# Side-chain changes in a minibinder against a Microbacteriaceae cupin

The starting design was a helical minibinder of 67 residues that could not be placed with confidence on its target, a cupin type-2 domain-containing protein from Microbacteriaceae. All structures and effects on binding described here were computed from modelled interfaces, and none was measured.

Target sequence: MNSTSPSNGVVSGADIRIGTGGSRRFVGAEHGAEVSYFFVENQPGEGPGLHWHPYPETWVVIEGIASIAVGEETFVAGAGDTATGPAFIPHRFTNVGDGVLRIIGIHASATIIQTFLDED

Starting binder sequence: MRREEEARRRAARRILRELGENFPEILEFTRRRLSPGEYERSKRQLERWYRFYERGDLEAFLEDLEF

Co-folded model of the target and the binder:
Amino acid sequence: MNSTSPSNGVVSGADIRIGTGGSRRFVGAEHGAEVSYFFVENQPGEGPGLHWHPYPETWVVIEGIASIAVGEETFVAGAGDTATGPAFIPHRFTNVGDGVLRIIGIHASATIIQTFLDED
Amino acid sequence: MRREEEARRRAARRILRELGENFPEILEFTRRRLSPGEYERSKRQLERWYRFYERGDLEAFLEDLEF
């Protein structure tokens, strides 16, 4: 791990960016935090495959419209909305709007552990 | 580096305990929600982790979590 030393404990968004897009991955264990998160930008129709974590997850929609499936239930969430998923319960979300979906998925763990169930 | 390792260990210990303490419920829930193939893949990973819990083998669990 490269040691990054922000003067006030700030982690730069550029330092946790995934690839060249706007998505970011924050692993709490690397930064003295007990939670981790993904900040995700999805184009219409995009979203992760069905997966679960051994800890709960909280989603906050920043921009756009998501369809979020948690277990047997499905919700539609827009900007400012919050949804939750319990540990071990499979979930996914899909951008069902016409523009970009910006959503933060907060993992109740200092490490990120994902089990994908049926991924192509 | 030592603080990161401690945080990873705390998270792993909590996960392993919760998995072990709730194992039958976790298996039943996943059986209900998944196709047979998906269930078998999830079950293999869960059973492997459960064995680490039974043995109290946090180090083996941590190694299994490496990406």

Each candidate was made from the current lead, initially the starting design, and compared with it. All changes were in the binder; target residues are identified as such.

## 1. Candidate L46W

L46, in helix 2, had no reliably assigned partner. Where L46W was made, predicted affinity was about preserved, and the starting design remained the lead. The larger aromatic side chain left the binder's placement unresolved.

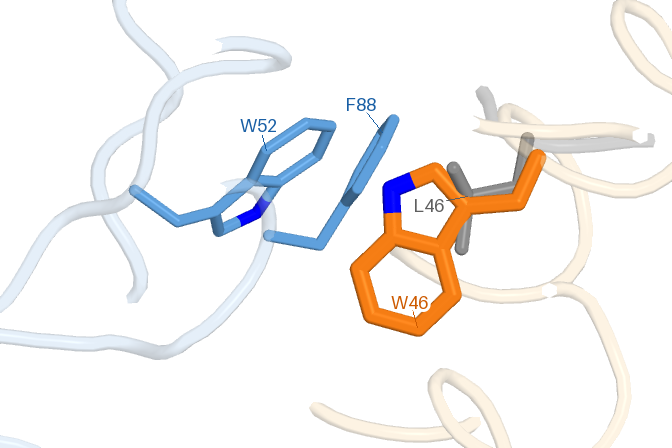
L46W near target W52 and F88, with the old side chain in gray, the new one in orange and target residues in blue. In every panel, a dashed line is a polar contact in that particular model; the text goes by what most predictions agree on, which may be fewer bonds.

## 2. Candidate F29V, E38V, Q45L, F67W

These changes affected helix 1, helix 2 and the C-terminus, none of which had dependable contacts. The affinity prediction showed no real departure from the current lead, which was kept. There was still no trustworthy interface to interpret.

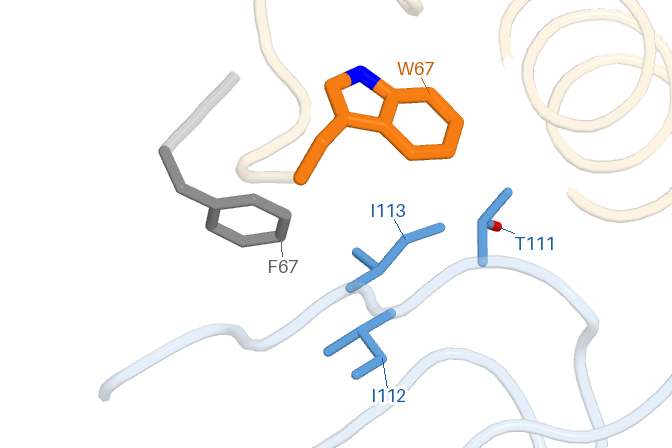
F67W near target T111, I112 and I113, with the old binder superimposed on the new pose.

## 3. Candidate A7S, F29L, R33K

All three positions lay in helix 1, without established partners. With these changes installed, the design was predicted to be a roughly equivalent binder and was set aside. Its position on the target remained uncertain.

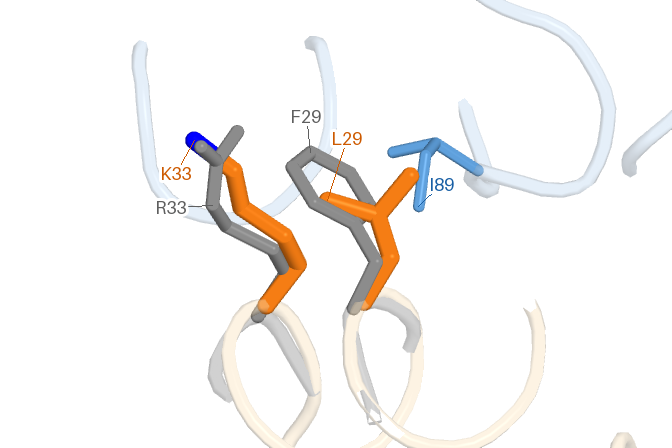
R33K and F29L near target I89, with the old binder overlaid on the new pose.

## 4. Candidate A11S, I15V, R41K, E66R

A11 and I15 lay in helix 1, R41 in helix 2 and E66 in the C-terminal loop, all with undefined contacts. Where these changes were made, predicted affinity climbed sharply, and the candidate became the current lead.

A defined pose emerged. S11 packed against and hydrogen-bonded to target T111, V15 rested on target P54, and K41 lay against target L117. R66 formed a salt bridge with target E119 and a backbone-to-backbone hydrogen bond with target Q114. Reversing the charge at 66 plausibly suited the target's acidic tail, but no change was tested separately.

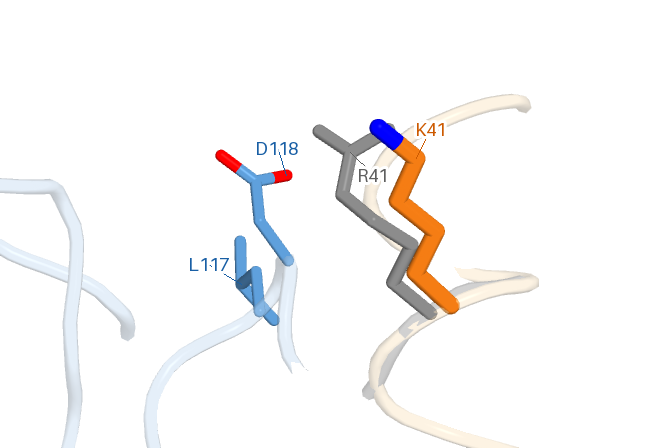
R41K near target L117 and D118, with the old binder superimposed on the new pose.

## 5. Candidate L46V

In the current lead, L46 packed against the aromatic target residues W52 and F88. The affinity prediction for L46V was a steep decline, and leucine was retained.

Valine reached the same partners, but contacts shifted elsewhere. S11 left target T111 for a hydrogen bond to target S109, and R33 lost its backbone bond to target E72, while A7 met target A29 and L19 met target F88. The shorter, β-branched side chain may have made the binder settle differently to maintain its packing.

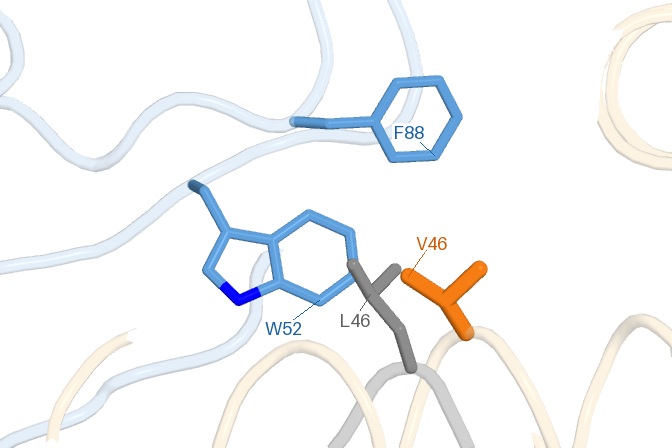
L46V beside target W52 and F88.

## 6. Candidate E4L

E4, early in helix 1, lay against target E30, bringing like charges together. With E4L installed, the design was predicted to be a far superior binder and became the current lead.

Leucine still packed on target E30, so the likely benefit was removing repulsion while keeping the contact. The salt bridge between R66 and target E119 disappeared from this model, suggesting that it was dispensable.

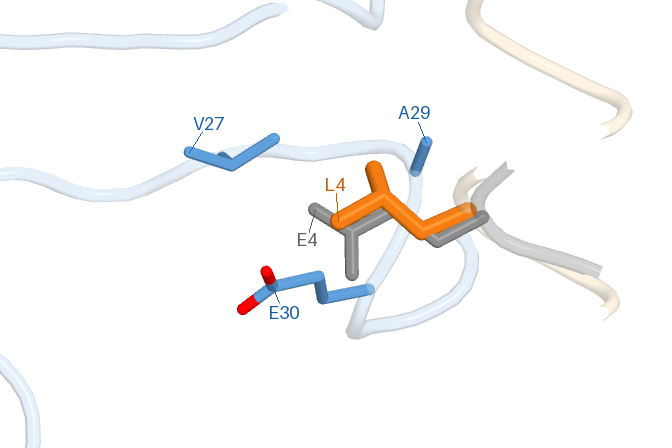
E4L beside target V27, A29 and E30.

## 7. Candidate E38N

E38, in helix 2, rested on target L117. Where E38N was made, predicted affinity climbed, and the change was carried forward.

Asparagine kept that contact, and binder loop residue L34 now met target G71. A shorter side chain may have let this end of the helix sit more comfortably. The change also removed a charge, and this comparison alone could not separate the two effects.

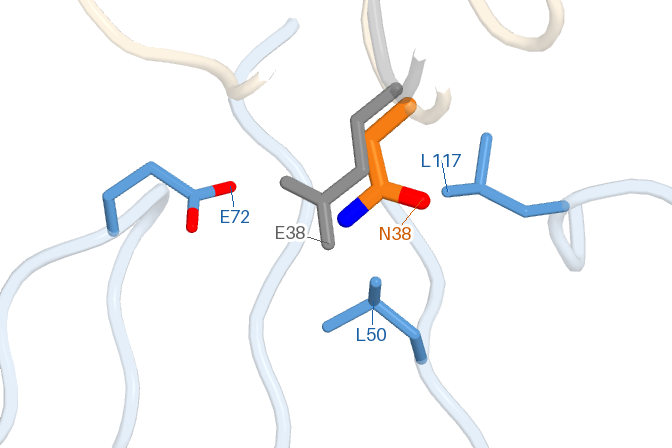
E38N with target L50, E72 and L117.

## 8. Candidate Q45W

Q45, in helix 2, hydrogen-bonded to target W52 and the backbone of target F116, and packed on target T115 and L117. The affinity prediction for Q45W showed no appreciable departure from the current lead, so glutamine stayed.

Tryptophan lay against target W52, T115, E119 and D120 and hydrogen-bonded to the backbone of target E119. Its broad surface may have compensated for the interactions it displaced.

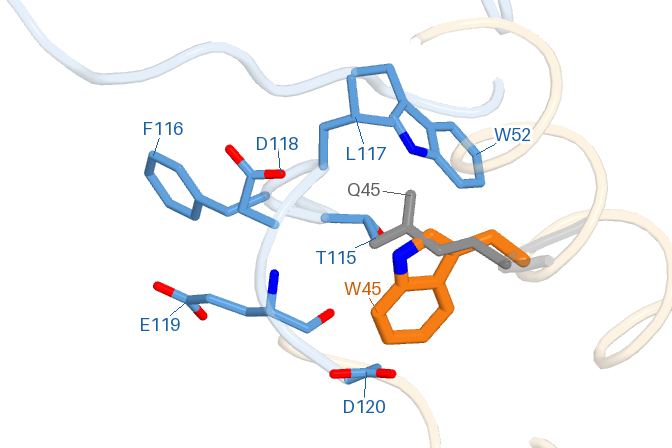
Q45W with target W52 and the target stretch from T115 to D120.

## 9. Candidate Q45K

Lysine next replaced the same glutamine, which bridged target W52 and the target's T115–L117 segment. With Q45K installed, the design was predicted to be an essentially equivalent binder, and the lead stood.

Lysine packed on target W52 and T115 without either hydrogen bond. Those bonds apparently gave little net benefit, as often happens when polar groups must give up water to form them.

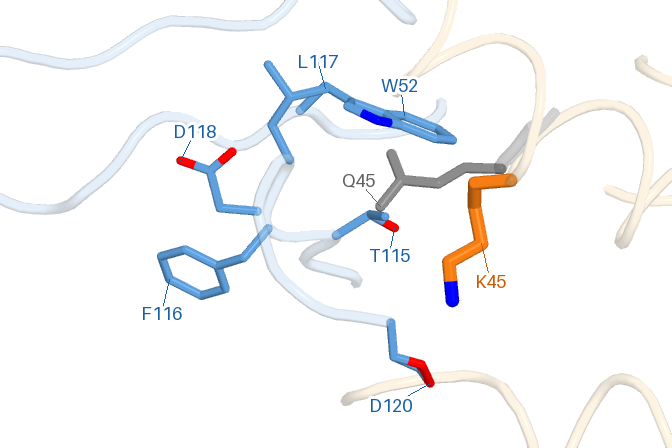
Q45K with target W52, T115, F116, L117, D118 and D120.

## 10. Candidate E6R, A7G, R8K, Q45K

In helix 1, E6 had no persistent partner, A7 grazed target A29 and T111, and R8 brushed target T111. Q45 held the contacts described above. Where all four changes were made, predicted affinity was about preserved, and the candidate was not adopted.

R6 stayed free, G7 and K8 stayed marginal, and K45 again met target W52 and T115. R3 gained contact with target A29. The helix 1 changes seemed tolerated, although opposing effects could have cancelled.

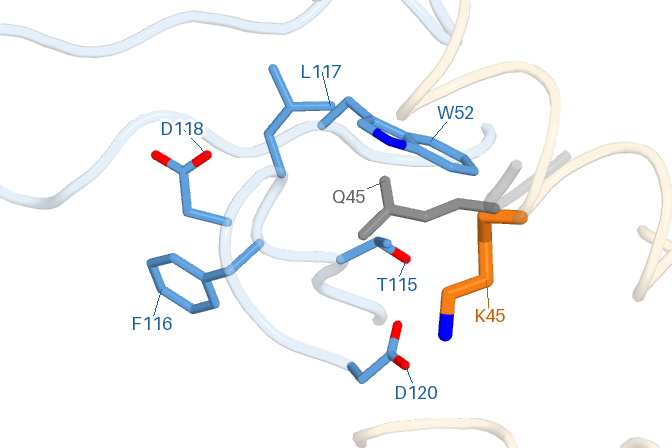
Q45K among target W52, T115, F116, L117, D118 and D120.

## 11. Candidate I26V, S35A, Q45Y, L46Y

I26, in helix 1, touched target F88, and loop residue S35 bonded through its backbone to target E72. Q45 bridged target W52 and the target's tail, while L46 sat against target W52 and F88. The affinity prediction was a large decline from the current lead, and the changes were discarded.

V26 and A35 kept their predecessors' contacts. Y45 traded the hydrogen bond to target W52 for packing, and Y46 added a hydrogen bond to the backbone of target F88. These contacts did not explain the loss. The L46V result made position 46 a suspect, but L46Y was not isolated.

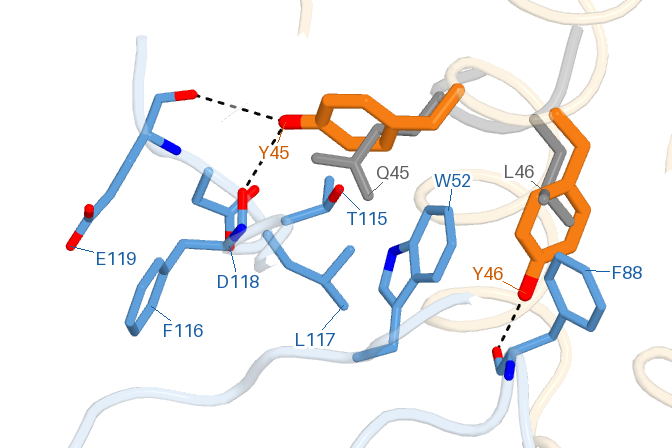
Q45Y and L46Y with target W52, F88 and T115 through E119.

## 12. Candidate R8N

R8 made only glancing contact with target T111. With R8N installed, the design was predicted to be a far inferior binder, and arginine was kept.

Asparagine touched the same residue just as lightly, so the contacts offered no explanation. Since lysine had been tolerated in candidate 10, positive charge or helix stability may have mattered; asparagine favors helices less than either basic residue.

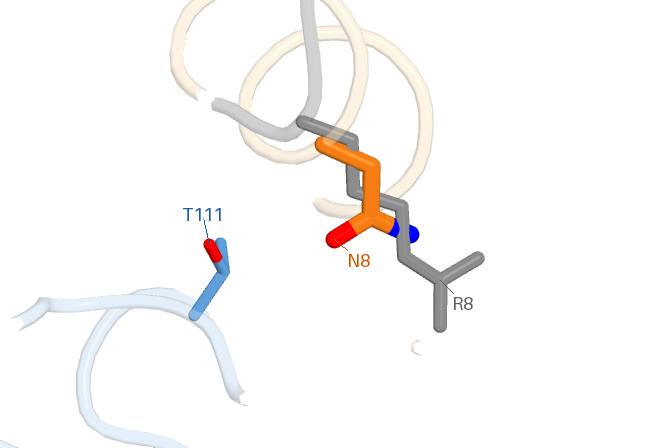
R8N beside target T111.

## 13. Candidate T30I, S42V, Q45K

T30, in helix 1, packed on target F88 and I89. In helix 2, S42 skimmed target F88 and L117, and Q45 bonded to target W52 and F116. Where these changes were made, predicted affinity climbed, giving a new lead.

I30 kept threonine's partners, V42 packed on target W52 and P90, and K45 met target W52 and T115. L34 also reached target I89. Because Q45K alone had been neutral, hydrophobic packing at 42, 30 or both was the likelier cause, though neither was tested alone.

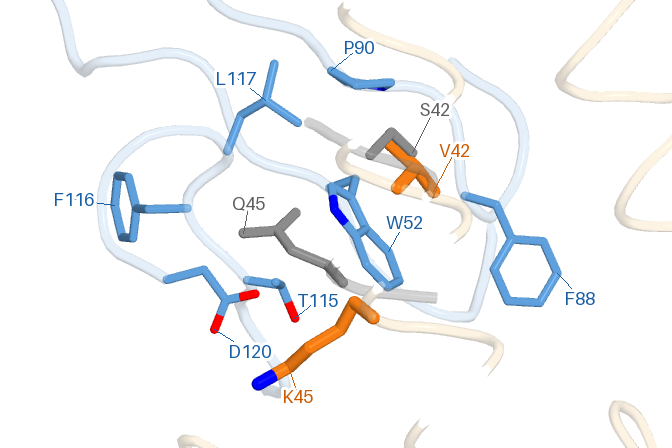
Q45K and S42V with target W52, F88, P90, T115, F116, L117 and D120.

## 14. Candidate N38D

In this lead, N38 hydrogen-bonded to target E72 as well as touching target L117. The affinity prediction for N38D showed little departure from the current lead, which was retained.

Aspartate still touched target L117 but replaced the hydrogen bond with a close approach of like charges. R33 gained a backbone bond to target E72, while L34 lost target G71. Tolerance of this acid suggested that the earlier gain from E38N owed more to length than to charge.

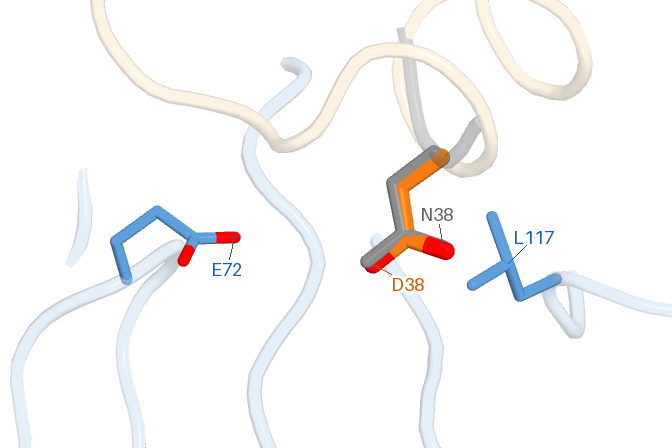
N38D beside target E72 and L117.

## 15. Candidate S11A, V15M, F29Y, F67Y

S11 hydrogen-bonded to target T111, V15 touched target P54, F29 covered target P86 and I89, and terminal F67 lay on target T111 and I113. With these changes installed, the design was predicted to be an inferior binder and was dropped.

A11 lost the hydrogen bond, and Y67 kept only target I113. M15 extended to target Y55 and I113, and Y29 retained its partners. Elsewhere, R8 settled on target T111, but I30 lost target F88 and L34 lost target G71. A looser hold by residues 11 and 67, or displacement by methionine, may have contributed.

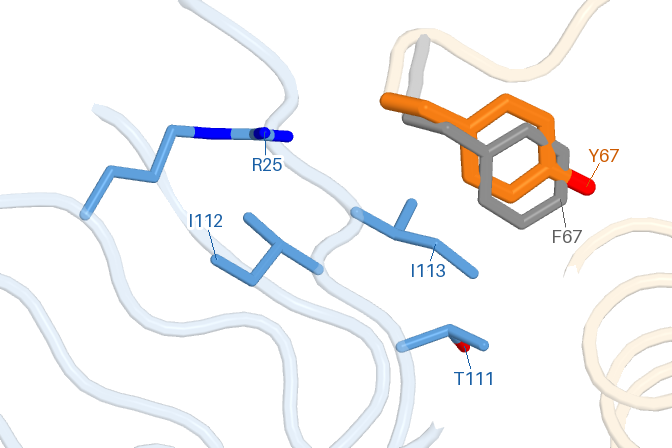
F67Y with target R25, T111, I112 and I113.

## 16. Candidate R2T, S11T, I30P, L58F

R2 in helix 1 and L58 in helix 3 lacked lasting target contacts, whereas S11 bonded to target T111 and I30 packed on target F88 and I89. Where these changes were made, predicted affinity was about preserved, and the lead was unchanged.

T11 kept the hydrogen bond, P30 only grazed its partners, and T2 and F58 stayed off the interface. R8 packed on target T111 but approached the like-charged target R25, and W49 lost target P54. Tolerance of proline, which usually disrupts helices, suggested that close packing at 30 was not essential in this combination.

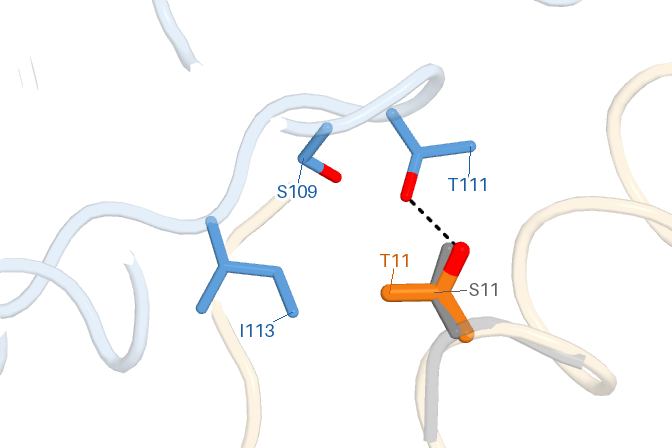
S11T beside target S109, T111 and I113.

## 17. Candidate M1F

The binder's N-terminal M1 had no consistent contact with the target. The affinity prediction for M1F showed no meaningful departure from the current lead, and methionine stayed. Phenylalanine found no stable partner either, which probably explained the lack of effect.

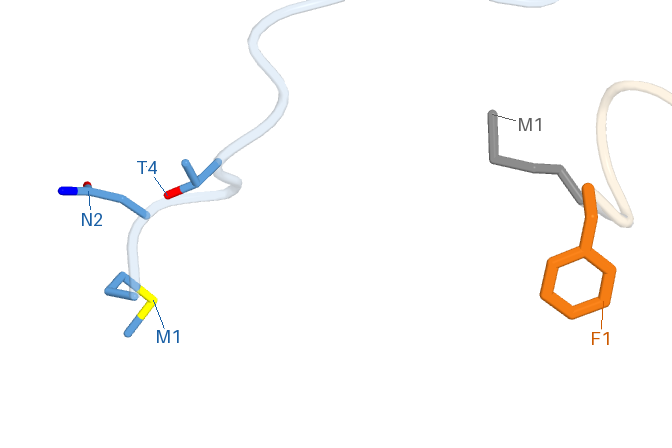
The binder's M1F change with target M1, N2 and T4.

## The resulting design and the target's preferences

Candidate 13 was the best design overall, carrying E4L, A11S, I15V, T30I, E38N, R41K, S42V, Q45K and E66R. It had a confidently modelled interface and was predicted to bind far better than the start.

Final binder sequence: MRRLEEARRRSARRVLRELGENFPEILEFIRRRLSPGNYEKVKRKLERWYRFYERGDLEAFLEDLRF

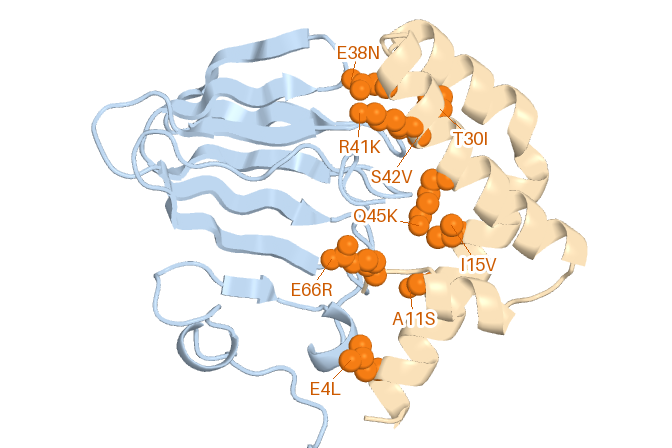
The final complex, with the target in pale blue, the binder in pale orange and side chains that differ from the start as orange spheres.

The predictions favored hydrophobic coverage of target W52, P54, P86, F88, I89 and P90, supplied by binder V15, I26, F29, I30, L34, V42, L46 and W49. Leucine at 46 had the clearest support, whereas the others were varied only in groups or not at all. Along the target's tail, N38 and K41 rested on target L117, and L65 and F67 on target I113. K41 paired with target D118, and R66 bonded to the backbone of target Q114 and again paired with target E119.

Around this core, the predictions favored an uncharged residue such as leucine at 4 and a short polar one at 38. More tentatively, they favored a long basic side chain at 8 and a small hydroxyl-bearing one at 11. Position 45 accepted glutamine, lysine or tryptophan. They disfavored glutamate at 4 or 38, asparagine at 8, and valine, and possibly tyrosine, at 46.